The site on RsmD, a 16S rRNA guanine methyltransferase from an unclassified member of the Pelagibacteraceae, posed a mixed chemical problem. A binder had to cover hydrophobic side chains on a loop and a nearby helix, satisfy the loop's exposed backbone, and accommodate the arginines and lysines around them. All structures and binding outcomes described here were computed rather than measured.

The target sequence: MRVISGTLKGRVIPILKTHDYRPTLSRIREDVFNLIQHNNELNVNLAESTFGDLFCGTGSMGIEALSRGAQKVIFNDLSIQNLNTLKIFLKNIPNDNYEIHQTDIFKHSESLIENCNIIYVDPPYNYDFNLFKINILPKLSKKCLVIYESNQNISNENLVFSKNYKNKKILFFRNN

The starting minibinder, 64 residues long: SAPEAGRNILLNFIENFEEYGMTLDDAREYYRLYKDFFKDDPEMSAEVDRLVAKLMEKIREAEQ

Computed backbone of the complex, before any changes:
């Protein structure tokens, strides 16, 4: 997997553990950022945004945001192995544009996410949308763009649209 | 630890370089990055030399 665009374009991103077909993961990342930057319905400016990669793994989504010029990227994951991989990857990148955290986002998240304008959410298999609604949504800023990865059909009043891939959906909705 | 994470990534590259589509230039980029990161850890710095040499050997063999 490679960074698709921006200042880090072409750098190989390690993929240590995946449950998904790797070409599908690259397509999702490309589509998500094309929509963020070019879709008028989303109406967000990445360059002026704090982007939260809340279950970041080795950081592919947050790395792409950083490469494409997000004002700030918040990386979060519980796996210290994933975070150490990310720290090595980002060694020579100015640290004013990102933060790396090891936080249980479902318990201790408000200060981490309250200033995010865009969040990407790929929670562990055992968490569902109801846990996200209860624990995360109330802490987000108004008008935060939420990009939620799910293997289930989800209905939400704030849904802008969704995209279907093999075995998963990517939901785009705005908080409020 | 950072040394353990770094070792695991380089081993993952050695095992999976074809799936990544890695070139010798990619391996050189990661060599520079890891040498800088582990410059104050002589044991890990030597391990980086060994593992990246192995990665580059595998890439050269596959390009023939």
């Amino acid at each position: 997997m490679r960074v698709i665009s921006g200042t880090l374009k072409g750098r190989v991103i390690p993929i240590l553990k995946t449950h998904d077909y790797r070409p599908t993961l690259s397509r999702i990342r490309e589509d998500v950022f094309n929509l963020i930057q070019h879709n008028n319905e989303l109406n967000v400016n990445l360059a002026e945004s704090t982007f939260g990669d809340l279950f970041c793994g080795t950081g592919s989504m947050g790395i792409e945001a950083l490469s494409r010029g997000a004002q700030k990227v918040i990386f979060n994951d519980l796996s210290i192995q994933n975070l150490n991989t990310l720290k090595i990857f980002l060694k020579n990148i100015p640290n004013d544009n990102y933060e790396i955290h090891q936080t249980d986002i479902f318990k201790h998240s408000e200060s981490l996410i309250e200033n995010c304008n865009i969040i990407y959410v790929d929670p562990p298999y055992n968490y569902d949308f109801n846990l996200f609604k209860i624990n995360i949504l109330p802490k987000l800023s108004k008008k935060c763009l939420v990009i939620y990865e799910s293997n289930q059909n989800i209905s939400n009043e704030n849904l802008v649209f969704s995209k279907n891939y093999k075995n998963k959906k990517i939901l785009f909705f705005r908080n409020n | 630890s950072a040394p353990e994470a770094g070792r695991n990534i380089l081993l993952n590259f050695i095992e999976n370089f074809e799936e990544y589509g890695m070139t010798l230039d990619d391996a050189r980029e990661y060599y520079r990055l890891y040498k800088d990161f582990f410059k104050d850890d002589p044991e890990m710095s030597a391990e980086v030399d060994r593992l990246v040499a192995k990665l580059m050997e595998k890439i050269r063999e596959a390009e023939q």

At the outset, the binder's first helix laid I9, F13 and Y20 along the target loop around P14. Its second helix gathered Y34, F37 and F38 around target I88, while binder D26 and E29 paired with target R2 and R11, respectively.

The first variant carried N12->S, shortening a first-helix asparagine that only grazed target I15. By the model, it was less likely to bind than the start, which remained the current lead. Serine grazed the same residue, so the contacts did not explain the loss.

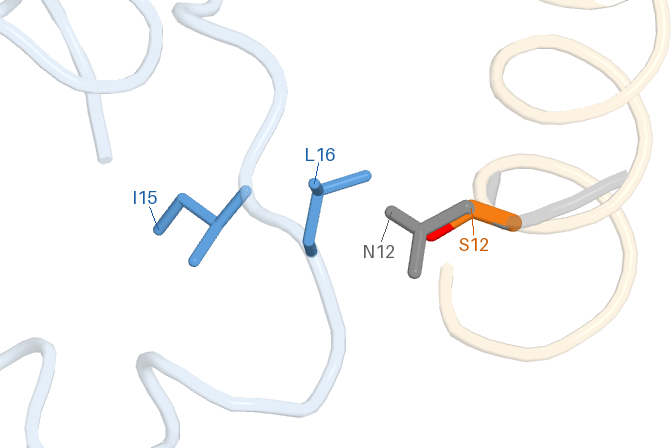
N12->S beside target I15 and L16, with the old side chain gray, the new one orange and target residues blue. Here and below, any dashes link polar atoms that lie close in one sampled model; some don't hold up in repeat predictions, and the text doesn't count them.

Next came A2->F with E18->K, both in the first helix. The alanine had just brushed target N84 and I88, and the glutamate had no lasting partner. The pair was predicted to be far more likely to bind and became the current lead. Binder F2 lay against target N84, K87 and I88, binder N16 gained packing and a hydrogen bond with target Y21, and binder F38 left target I88. The ring plausibly covered helix surface beyond alanine's reach, though neither swap was tested alone.

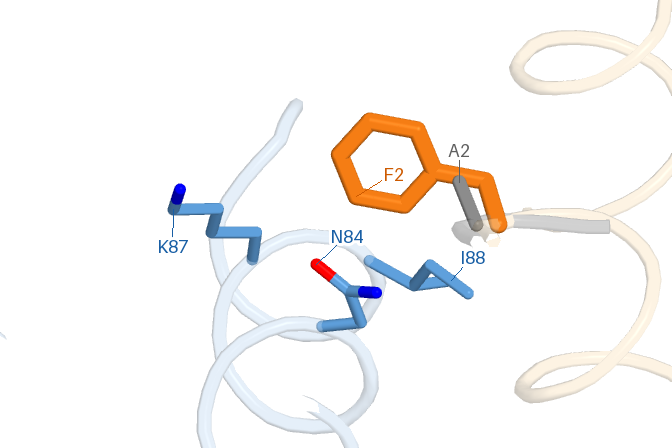
A2->F with target N84, K87 and I88.

N8->A and I9->K changed first-helix neighbours: an asparagine with no regular target contact and an isoleucine resting on target P14 and T85. The model made this variant far less likely to bind. It could not be placed reliably on the target, perhaps because lysine brought a charge into a largely nonpolar contact.

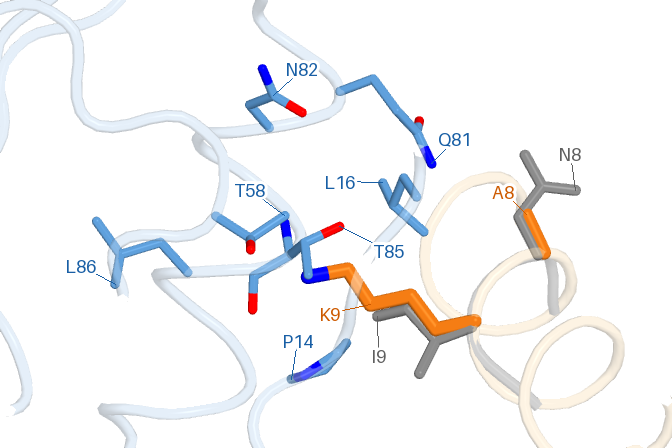
I9->K and N8->A laid onto the earlier design's pose, near target P14, L16 and T85.

F2->W and Y34->W enlarged a ring on each of the two helices. The phenylalanine had covered target N84, K87 and I88, and the tyrosine had also leaned on I88. Binding became much less likely in the prediction, and no dependable arrangement emerged. Either indole may have crowded this shared surface.

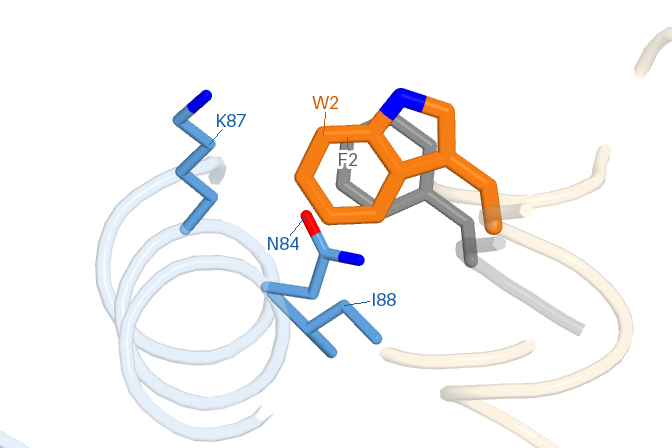
F2->W with target N84, K87 and I88.

Another variant combined E19->Q, at a glutamate lying against target Y21, with Y30->D, at a second-helix tyrosine that covered target V12 and hydrogen-bonded to its backbone. It was far less likely to bind by the model, which left its position uncertain. Aspartate probably could replace neither the tyrosine's reach nor its nonpolar face, although the glutamine may have contributed.

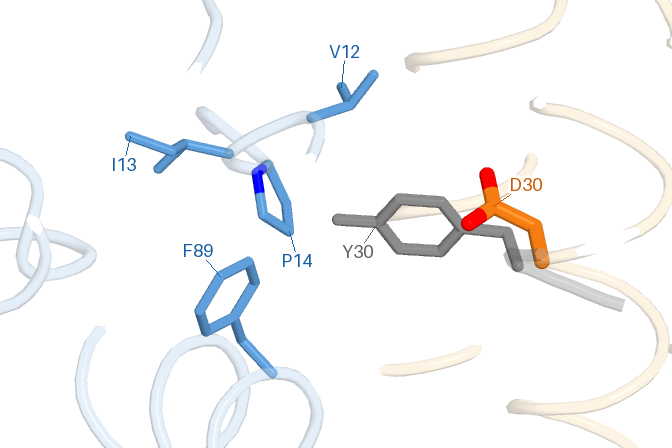
Y30->D with target V12, I13, P14 and F89.

F2->L and F37->M exchanged rings for flexible chains, the first facing target N84, K87 and I88, the second target I88 and K91. The computed likelihood of binding fell sharply. Binder L2 held only target I88, while binder M37 kept its predecessor's partners and binder I9 also reached I88. Thinner coverage of the target helix was one possible cause.

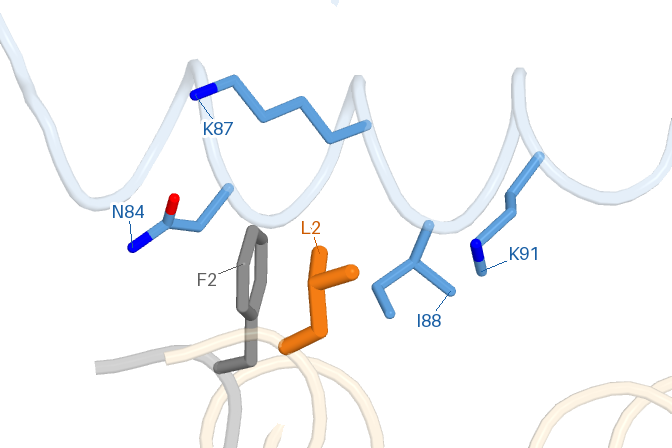
F2->L with target N84, K87, I88 and K91.

F2->L was then paired with Y20->H. Besides the ring on the target helix, this replaced a tyrosine that lay across target V12, P14 and I15 and hydrogen-bonded to the I15 backbone. The model judged the variant less likely to bind. Histidine preserved those contacts and added target Y21, whereas leucine kept target N84 and K87 but lost I88. That suggested a cost at position 2 without isolating it.

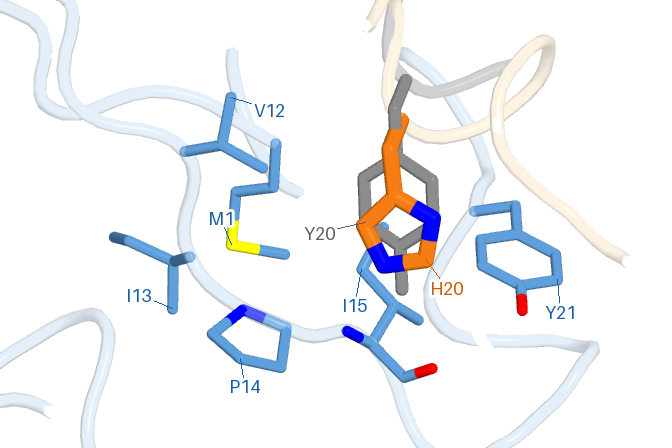
Y20->H with target V12, P14, I15 and Y21.

A5->G removed a first-helix methyl group from against target N84, and the accompanying E29->W replaced the second-helix glutamate paired with target R11. Predicted binding was far less likely, with no trustworthy placement. Glycine may have loosened the helix, or tryptophan may have been too bulky beside the arginine.

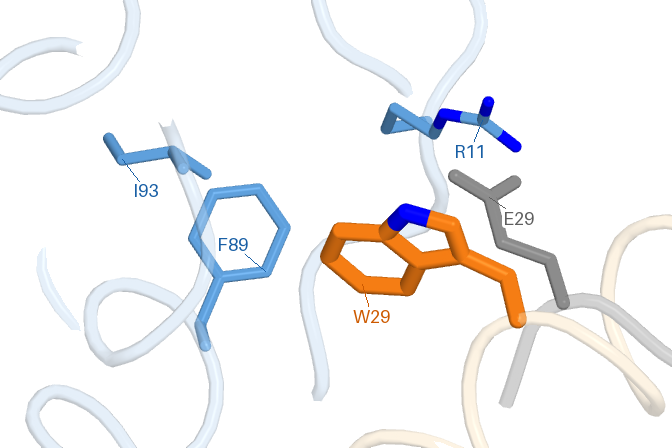
E29->W with target R11, F89 and I93.

F2->Y added a hydroxyl to the ring over target N84, K87 and I88, while Y20->F took one from the ring on the target loop. This combination, too, came out far less likely to bind in the model. Binder Y2 lost target I88. Binder F20 still touched target I15 but lost the backbone hydrogen bond and the packing on V12 and P14, and binder N16 parted from target Y21. A hydrogen-bond donor at position 20 may have helped seat the ring, though the other swap could also have mattered.

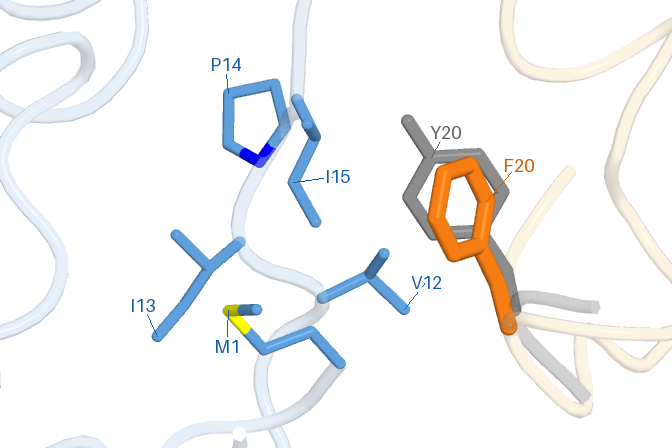
Y20->F with target V12, I13, P14 and I15.

I9->L reshaped the side chain on target P14 and T85, alongside R32->K at a second-helix position with no persistent contact. The result was more likely to bind, by the model, and both swaps entered the current lead. Leucine kept the old partners and added target L16, and binder F38 returned to target I88. Binder F13 and Y20 gave up target P14, and binder N16 lost its hydrogen bond to target Y21. Leucine's branching farther from the backbone may have suited the loop, but its effect was not separated from the lysine's.

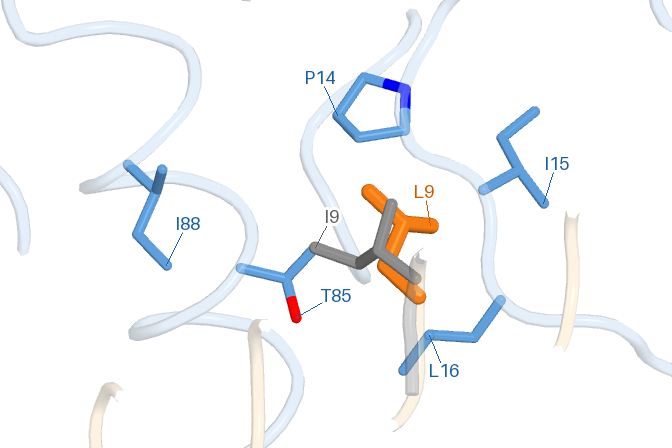
I9->L with target P14, L16 and T85.

In this lead binder E29 no longer had a steady partner, and E29->H was tried alone. The predicted chance of binding hardly moved, so the swap was not kept. Histidine lay against target R11 and hydrogen-bonded to it, an added contact that brought no evident advantage.

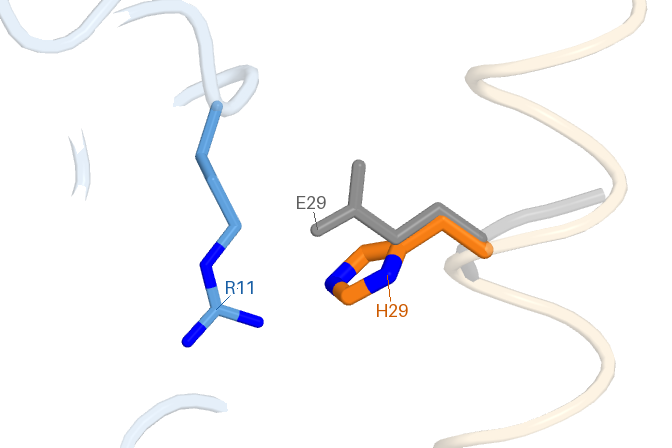
E29->H beside target R11.

E19->D shortened a glutamate that now formed a salt bridge with target K17 and rested on target Y21. The model found it about as likely to bind, and the lead stood. Aspartate merely skimmed target T18, suggesting that the lost contacts had been worth little, as is common for exposed salt bridges.

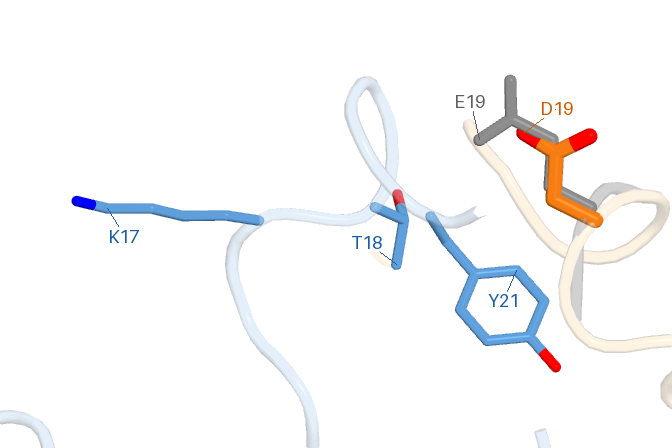
E19->D with target K17, T18 and Y21.

A5->V enlarged the alanine sitting against target N84. This swap alone made binding far less likely in the model, which found no convincing way to seat the binder. Valine may have been too wide for the gap. Like the glycine tried earlier, it also favors a helix less than alanine does.

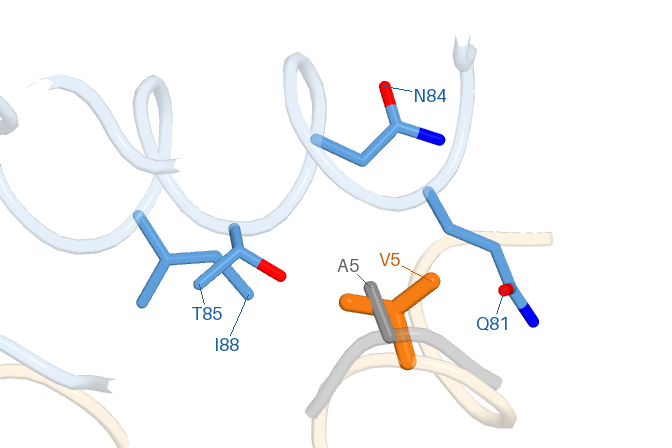
A5->V with target Q81, N84, T85 and I88.

F2->I put a branched aliphatic chain in place of the ring on target N84, K87 and I88. The modelled likelihood of binding was essentially unchanged, and phenylalanine stayed. Isoleucine retained target N84 and I88, while binder L33 picked up target F89. An aromatic ring was therefore apparently not essential here.

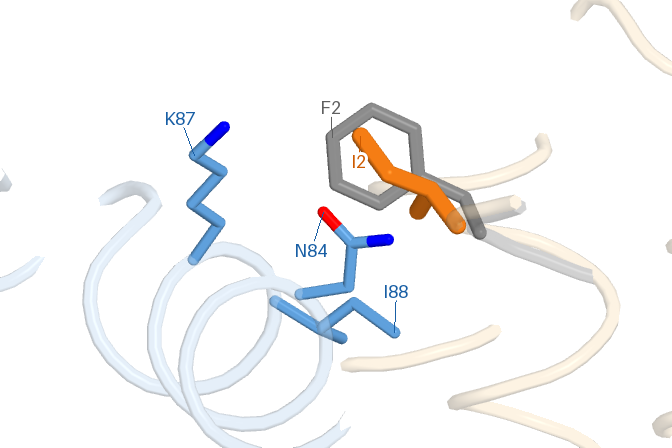
F2->I with target N84, K87 and I88.

F2->L replaced that same ring again, now with Y34->F at the tyrosine on target I88. By the model, the variant was much less likely to bind. Leucine lost target I88, which binder F34 still touched. Binder F13 and Y20 regained target P14, but binder F13 and D26 slipped off target V12. Every variant containing L2 had fared worse, casting suspicion on leucine, although it never appeared alone.

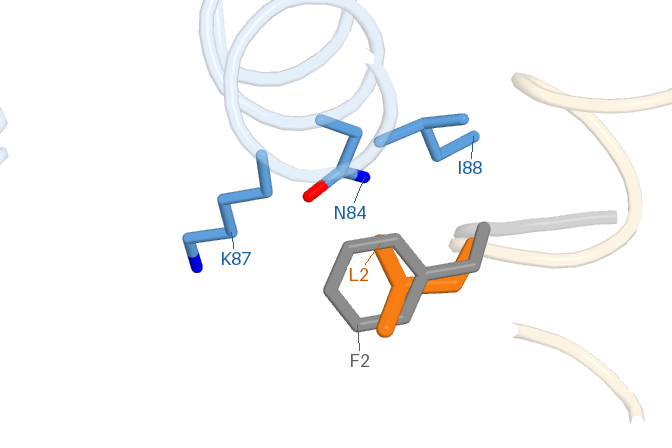
F2->L with target N84, K87 and I88.

Y34->L substituted a smaller aliphatic side chain for the second-helix tyrosine on target I88. It was predicted to be more likely to bind and became the current lead. Leucine scarcely reached I88, binder F2 and F38 also lost that residue, and binder L9 left target T85. Meanwhile binder F13 and Y20 settled back onto target P14. Less bulk near the target helix may have let the binder sit better on the loop.

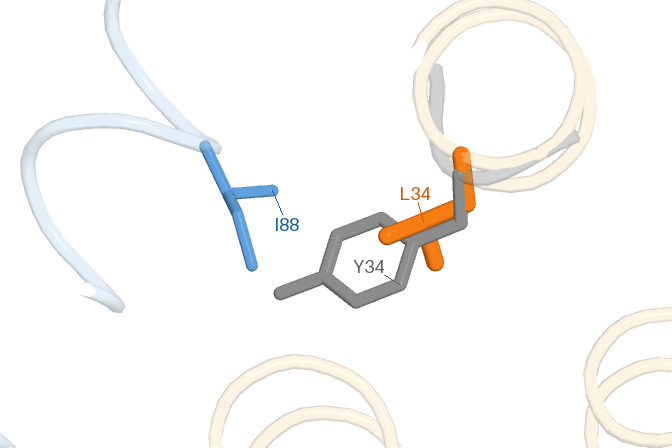
Y34->L beside target I88.

That variant was the best overall, carrying A2->F, I9->L, E18->K, R32->K and Y34->L. The model placed it confidently and rated it far more likely to bind than the start.

Its sequence: SFPEAGRNLLLNFIENFKEYGMTLDDAREYYKLLKDFFKDDPEMSAEVDRLVAKLMEKIREAEQ

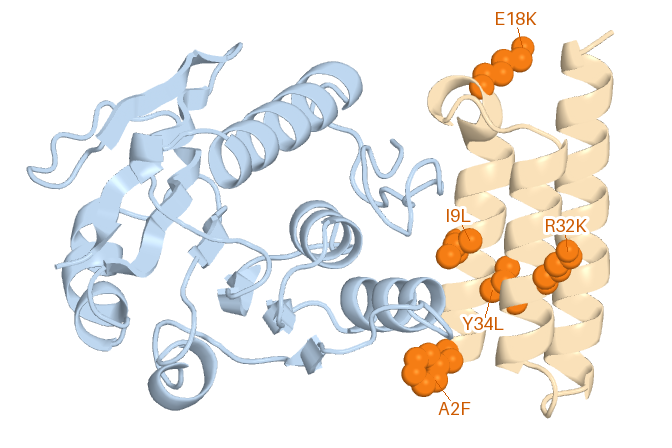
The final complex, with the target pale blue, the binder pale orange and side chains that differ from the start as orange spheres.

The predictions favored a binder that met the target loop with both nonpolar surface and backbone hydrogen bonds. Binder L9, F13, Y20 and Y30 covered the patch formed by target V12 and P14, with binder N12 and Y20 bonding to the backbone of target I15, and binder Y30 to that of V12. Against the target helix, they favored phenylalanine or isoleucine at position 2, alanine at 5 and leucine over tyrosine at 34, leaving binder L33 and F37 to cover target I88. Binder aspartates 26 and 36 paired with target R2 and K91, though neither was varied, while positions 19 and 29 tolerated some change.

The clearest swaps to avoid were valine at 5 and, less severely, serine at 12. On the weaker evidence of paired swaps, the predictions also disfavored charge at 9 or 30, loss of the hydrogen-bond donor at 20, and leucine, tyrosine or tryptophan at 2.